# Fitting a minibinder to a YkgJ family cysteine cluster protein

The binder covers a varied stretch of its target, a YkgJ family cysteine cluster protein from the PVC group: a glycine-rich loop, a positively charged strand, and helices bearing both polar and aromatic side chains.

Target: MKHSSSLPWYKKGLHFSCTECGKCCTGAPGFVLISEQEIQEMAHFLEISVKNFKKLYIKKRNNQTFLIEKKSPEGYSCVFFRDKKCTVYSARPSQCRLYPFWPENLLSRQTWEQAANFCEGITCKGAVFSQEKIDEMKEIQMQTNEHYVVNE

Starting minibinder, 90 residues: NNEELVEEGEITDKFGDKLIILIFKNKDTGTYRLILIYILVPDPDDPDDDDDDGDYDFEVYEMEYEAESLKEALFVAQYYMRRFRYRFPQ

Every structure here, and every gain, loss or tie, is computed rather than measured. Each design is built from and compared with the reference, the best design so far. Residues belong to the binder unless assigned to the target.

## Aromatic side chains across the interface

What does Y80M do in the binder's second helix?

Prediction: The design ranks about level with the reference and is not kept. Y80 lies against target A28 and F118, whereas methionine keeps only the latter contact. A long hydrophobic side chain appears adequate here.

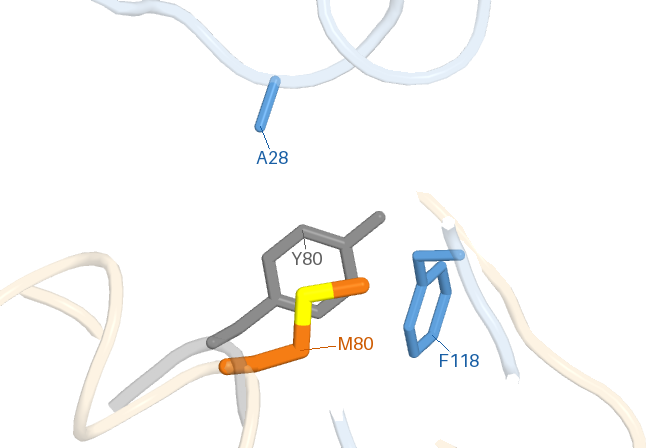
Y80M is shown with the old side chain in gray, the new one in orange, and target A28 and F118 in blue. Here and below, any dashes link polar atoms that lie close in one sampled model; the text counts only contacts that most of the models share.

How do Y38F in the third strand and F88W in the C-terminal tail fare?

Prediction: The ranking hardly moves, and neither is kept. F38 rests on target A28 and P29 as tyrosine does, suggesting that the hydroxyl is dispensable. The larger W88 retains target Q64 and adds target F66, without evident benefit.

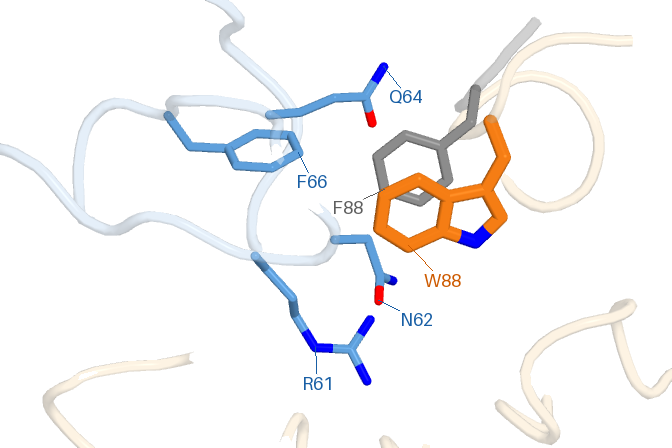
F88W is shown with target R61, N62, Q64 and F66.

What follows from Y61V in the fourth strand with Y79V in the second helix?

Prediction: The pair is predicted to weaken binding and is dropped. In the reference, Y61 meets target Y76, and Y79 covers target Q114, A115 and F118. The variant cannot be placed reliably, so lost aromatic packing is only a plausible explanation.

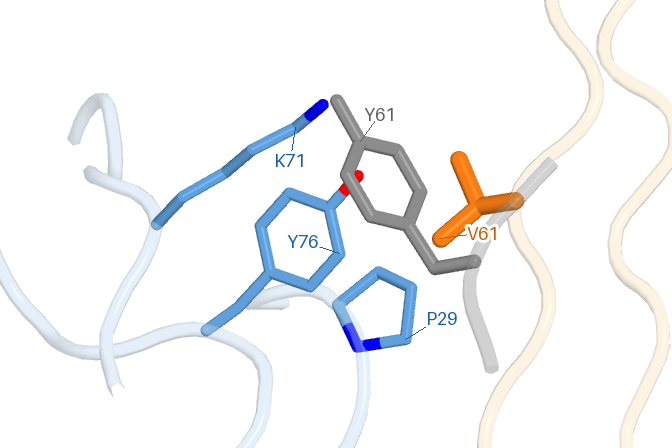
Y61V appears with target P29, K71 and Y76.

## The second helix and the tail

What is the effect of F75S in the helix?

Prediction: The modelled interface improves, and F75S enters the reference. F75 leans on target Q110 and Q114, while serine only grazes target Q114 and N117. A small polar residue may suit this polar patch better. Elsewhere, L40 gains contact with target R61, and Y86 with target P103.

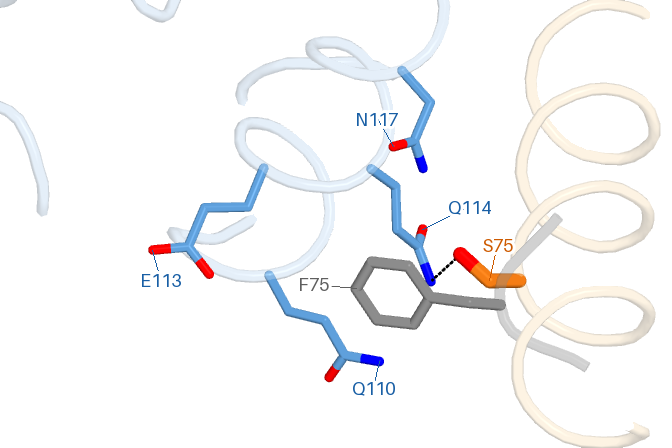
F75S is shown with target Q110, E113, Q114 and N117.

How does R82Y in the helix combine with F88Q?

Prediction: This design scores far below the reference and is discarded. R82 hydrogen-bonds to target Q114 and the backbone of target E104, while F88 now rests on target F31. Losing these interactions could explain the fall, but no dependable arrangement emerges for the variant.

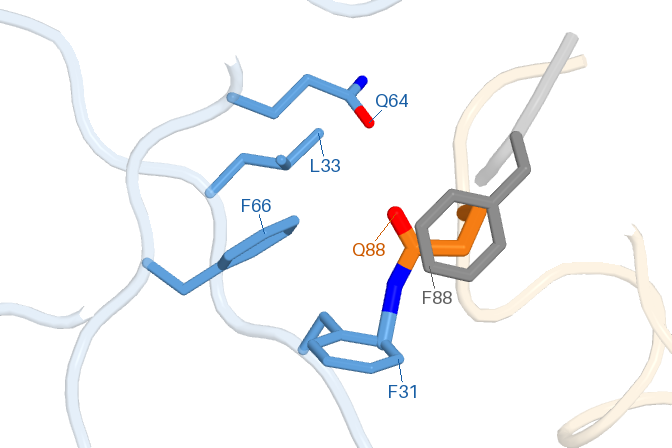
F88Q appears with target F31, L33, Q64 and F66.

What about the neighbouring helix changes R82V and R83S?

Prediction: The design ranks worse, so both arginines stay. V82 touches target E104, but its side chain cannot supply arginine's hydrogen bonds. S83 gives up R83's contact with target W102 and merely brushes target E104. Y79 also loses a hydrogen bond to target Y99. Either change could be responsible.

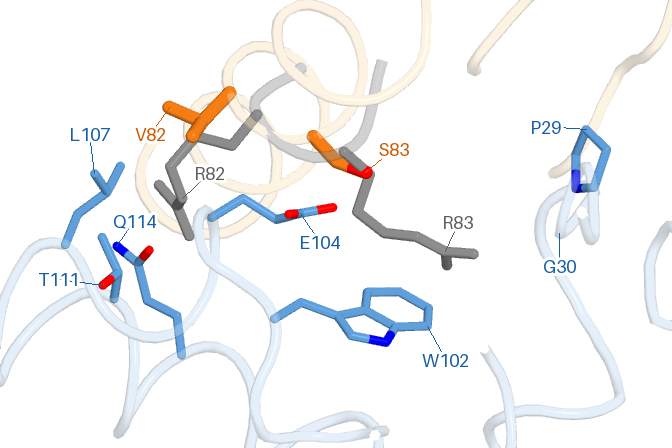
R82V and R83S are shown with target W102, E104, T111 and Q114.

What happens with Q78E in the helix and F88M?

Prediction: Modelled binding is essentially unchanged, and the reference stands. Glutamate preserves glutamine's hydrogen bond to target Q114, and methionine takes over phenylalanine's contact with target F31.

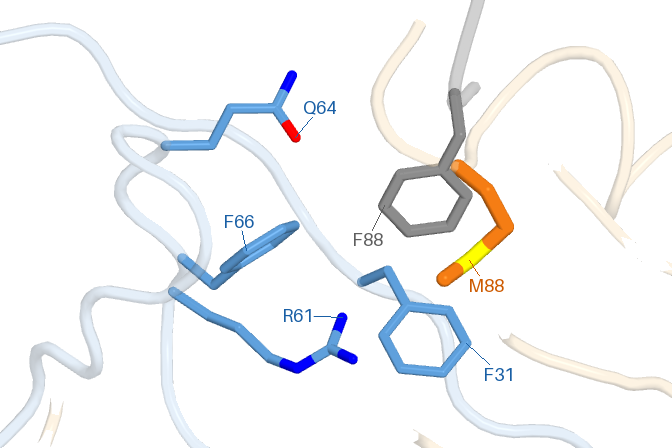
F88M appears with target F31, R61, Q64 and F66.

And F88M alone?

Prediction: It scores below the reference and is set aside. Here methionine scarcely reaches target F31, E59 loses its salt bridge to target K59, and R87 approaches the like-charged target R61. Comparison with the previous design suggests that Q78E offsets a cost of F88M.

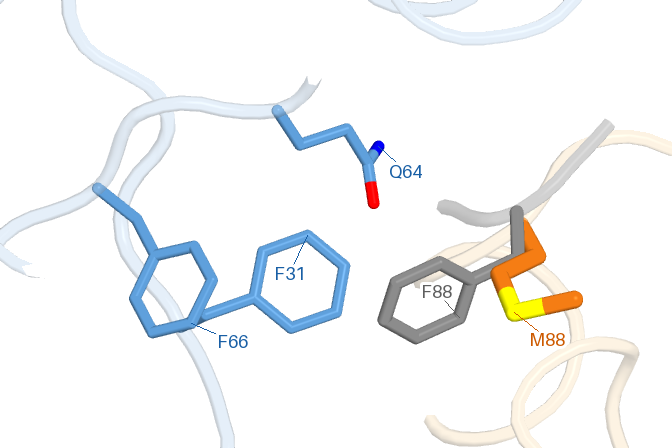
F88M is shown with target F31, Q64 and F66.

## The fourth strand and its partners

How does the strand change M63Y fare alongside F88M?

Prediction: The pair is predicted to strengthen binding, and both are carried forward. Y63 keeps methionine's contacts with target G27 and A28 and extends to target G75. M88 has no consistent partner. Since F88M alone ranks worse, the gain points to M63Y, whose flat ring may fit well against the exposed backbone of these glycines.

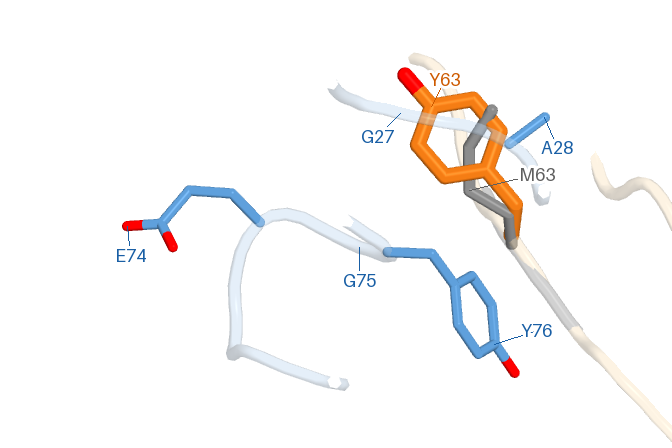
M63Y appears with target G27, A28, E74, G75 and Y76.

What do Y61L and Y79F do together?

Prediction: The design roughly ties with the reference, which keeps both tyrosines. L61 retains target P29 and Y76 and adds target F31. F79 loses the hydrogen bond to target Y99 but still covers target A115 and F118. Set beside the valine pair, this suggests that hydrophobic reach matters more than the hydroxyls.

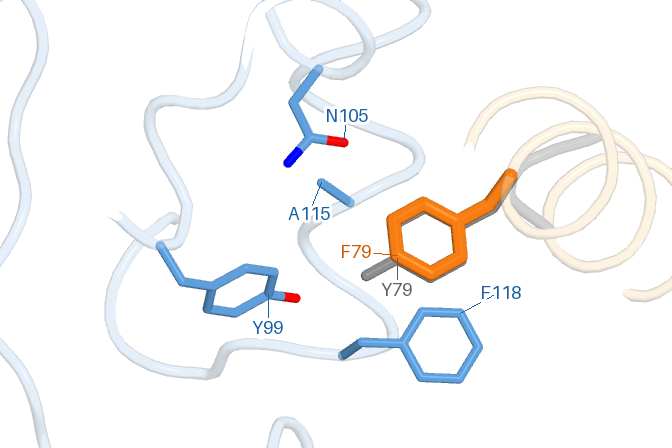
Y79F is shown with target Y99, N105, A115 and F118.

## The helix and the C-terminus

What comes of Q78E with Q90R at the binder's last residue?

Prediction: The design ranks far better and becomes the reference. E78 hydrogen-bonds to target Q110 as well as target Q114. Whereas Q90 has no stable contact, R90 nestles against target C25, T26, G30 and V32 and forms a salt bridge with target E69. It hydrogen-bonds to the backbone of target T26 and A28, while its own backbone bonds to target F31 and Q95.

Arginine's length and charge seem well matched to this site of backbone oxygens and an acidic side chain. However, the binder also shifts, R83 gains a hydrogen bond to the backbone of target P29, and neither change is tested alone, so the gain belongs to the pair.

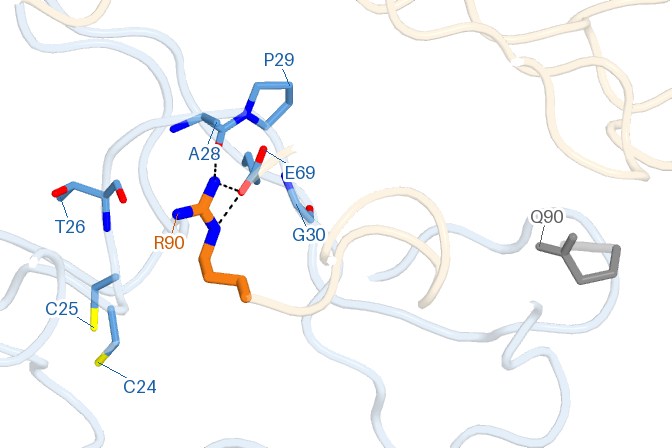
Q90R is shown with target C25, T26, A28, G30 and E69, with the old binder laid onto the new pose.

How does the helix respond to Y80I and Y86L?

Prediction: The modelled interface deteriorates sharply, and both are rejected. I80 loses target F118 and only skims target A28. Y86 spans target E104, Y148 and V150, but leucine hardly reaches even the first. These shorter, branched side chains probably cannot fill the space the rings occupy.

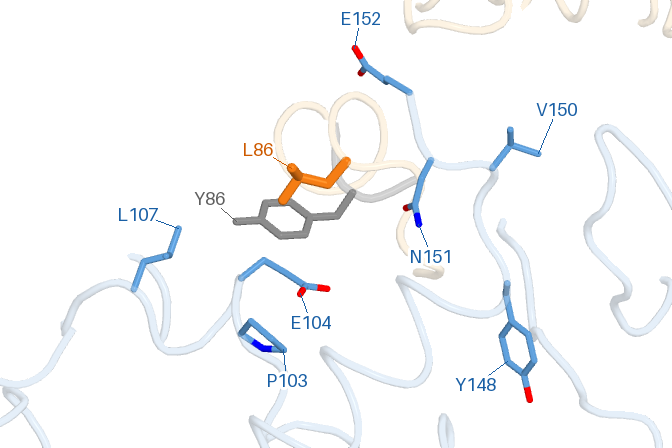
Y86L appears with target P103, E104, Y148 and V150.

What if Y86W is paired with P89V in the tail?

Prediction: The result scores far below the reference and is not kept. W86 meets target P103 and E104 but misses target Y148 and V150. V89 loses proline's contact with target W102, and the binder shifts. The bulkier ring may fit poorly, or the tail may need proline's rigidity.

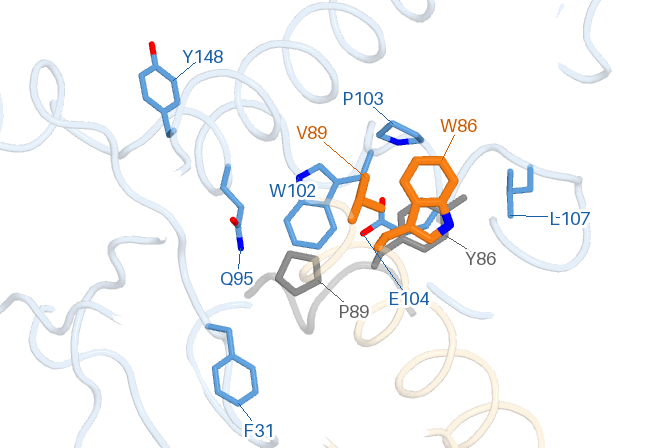
Y86W and P89V are shown with target W102, P103, E104 and Y148.

## Along the target's glycine-rich loop and basic strand

Where do Y63D and Y79F leave the design?

Prediction: They are predicted to weaken binding greatly and are dropped. D63 loses tyrosine's contacts with target G27, A28 and G75, while F79 retains target Q114, A115 and F118. The binder moves, losing hydrogen bonds to target R61 and N62. Aspartate, short and charged against an uncharged patch, is the likelier cause, though it is not tested alone.

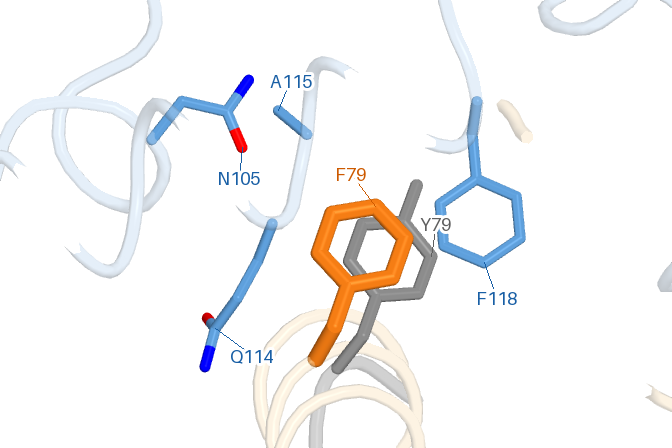
Y79F appears with target N105, Q114, A115 and F118.

What about D17F in the second strand with Y65D in the fourth?

Prediction: This design ranks far worse, leaving the reference in place. F17 trades a salt bridge with target R61 for contact with target N62. D65 almost loses touch with target F118, which Y65 lies against, and the binder shifts. Both changes plausibly break a chemical match, one between opposite charges and one between rings.

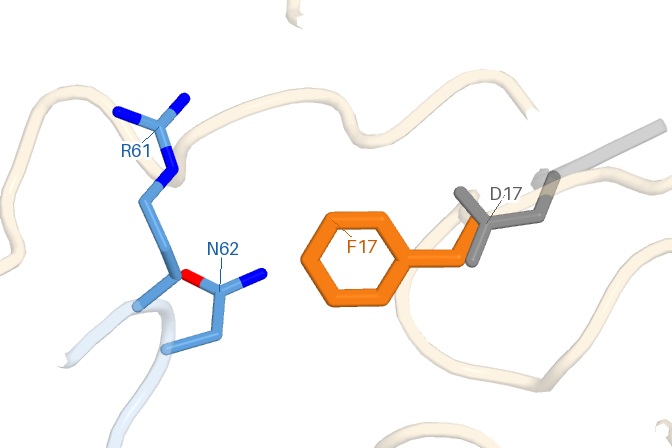
D17F is shown with target R61 and N62.

What does M88K do in the tail?

Prediction: The modelled interface deteriorates, so methionine stays. In the current reference, M88 lies along target P29, G30 and F31, forming a backbone hydrogen bond with the last. Lysine loses these contacts and sits near target R61, where the positive charges probably repel.

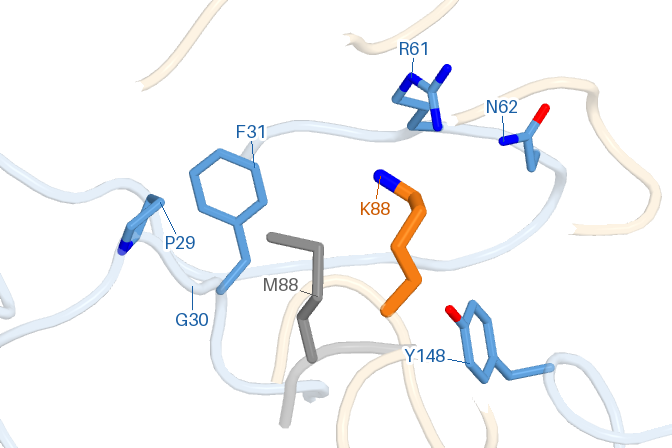
M88K appears with target P29, G30, F31 and R61.

## The whole interface

The best design carries M63Y, F75S, Q78E, F88M and Q90R. It ranks far better than the start, and its interface is predicted with confidence.

Final sequence: NNEELVEEGEITDKFGDKLIILIFKNKDTGTYRLILIYILVPDPDDPDDDDDDGDYDFEVYEYEYEAESLKEALSVAEYYMRRFRYRMPR

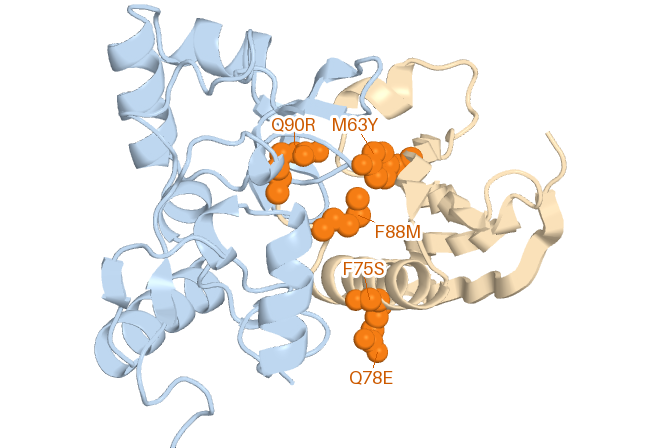
The final complex shows the target in pale blue and the binder in pale orange, with side chains that differ from the start as orange spheres.

Around the target's glycine-rich loop, the predictions favor tyrosine at binder position 63 and a tail ending in R90, which reaches the loop backbone and target E69. Position 88 seems to prefer a hydrophobic residue, although methionine's value depends on its setting.

Along the target's helices, they favor a small polar residue at 75, hydrogen bonding from E78 and R82, and substantial hydrophobic side chains at 65, 79 and 80 around target F118. Paired changes also support keeping hydrophobic reach at 61, D17 opposite target R61, and R83, Y86 and P89.

The changes to avoid, by these predictions, are combinations that shorten the helix's arginines or swap interface tyrosines for aspartate or valine, the pairings tried at 80, 86 and 89, and a positive charge at 88 beside target R61.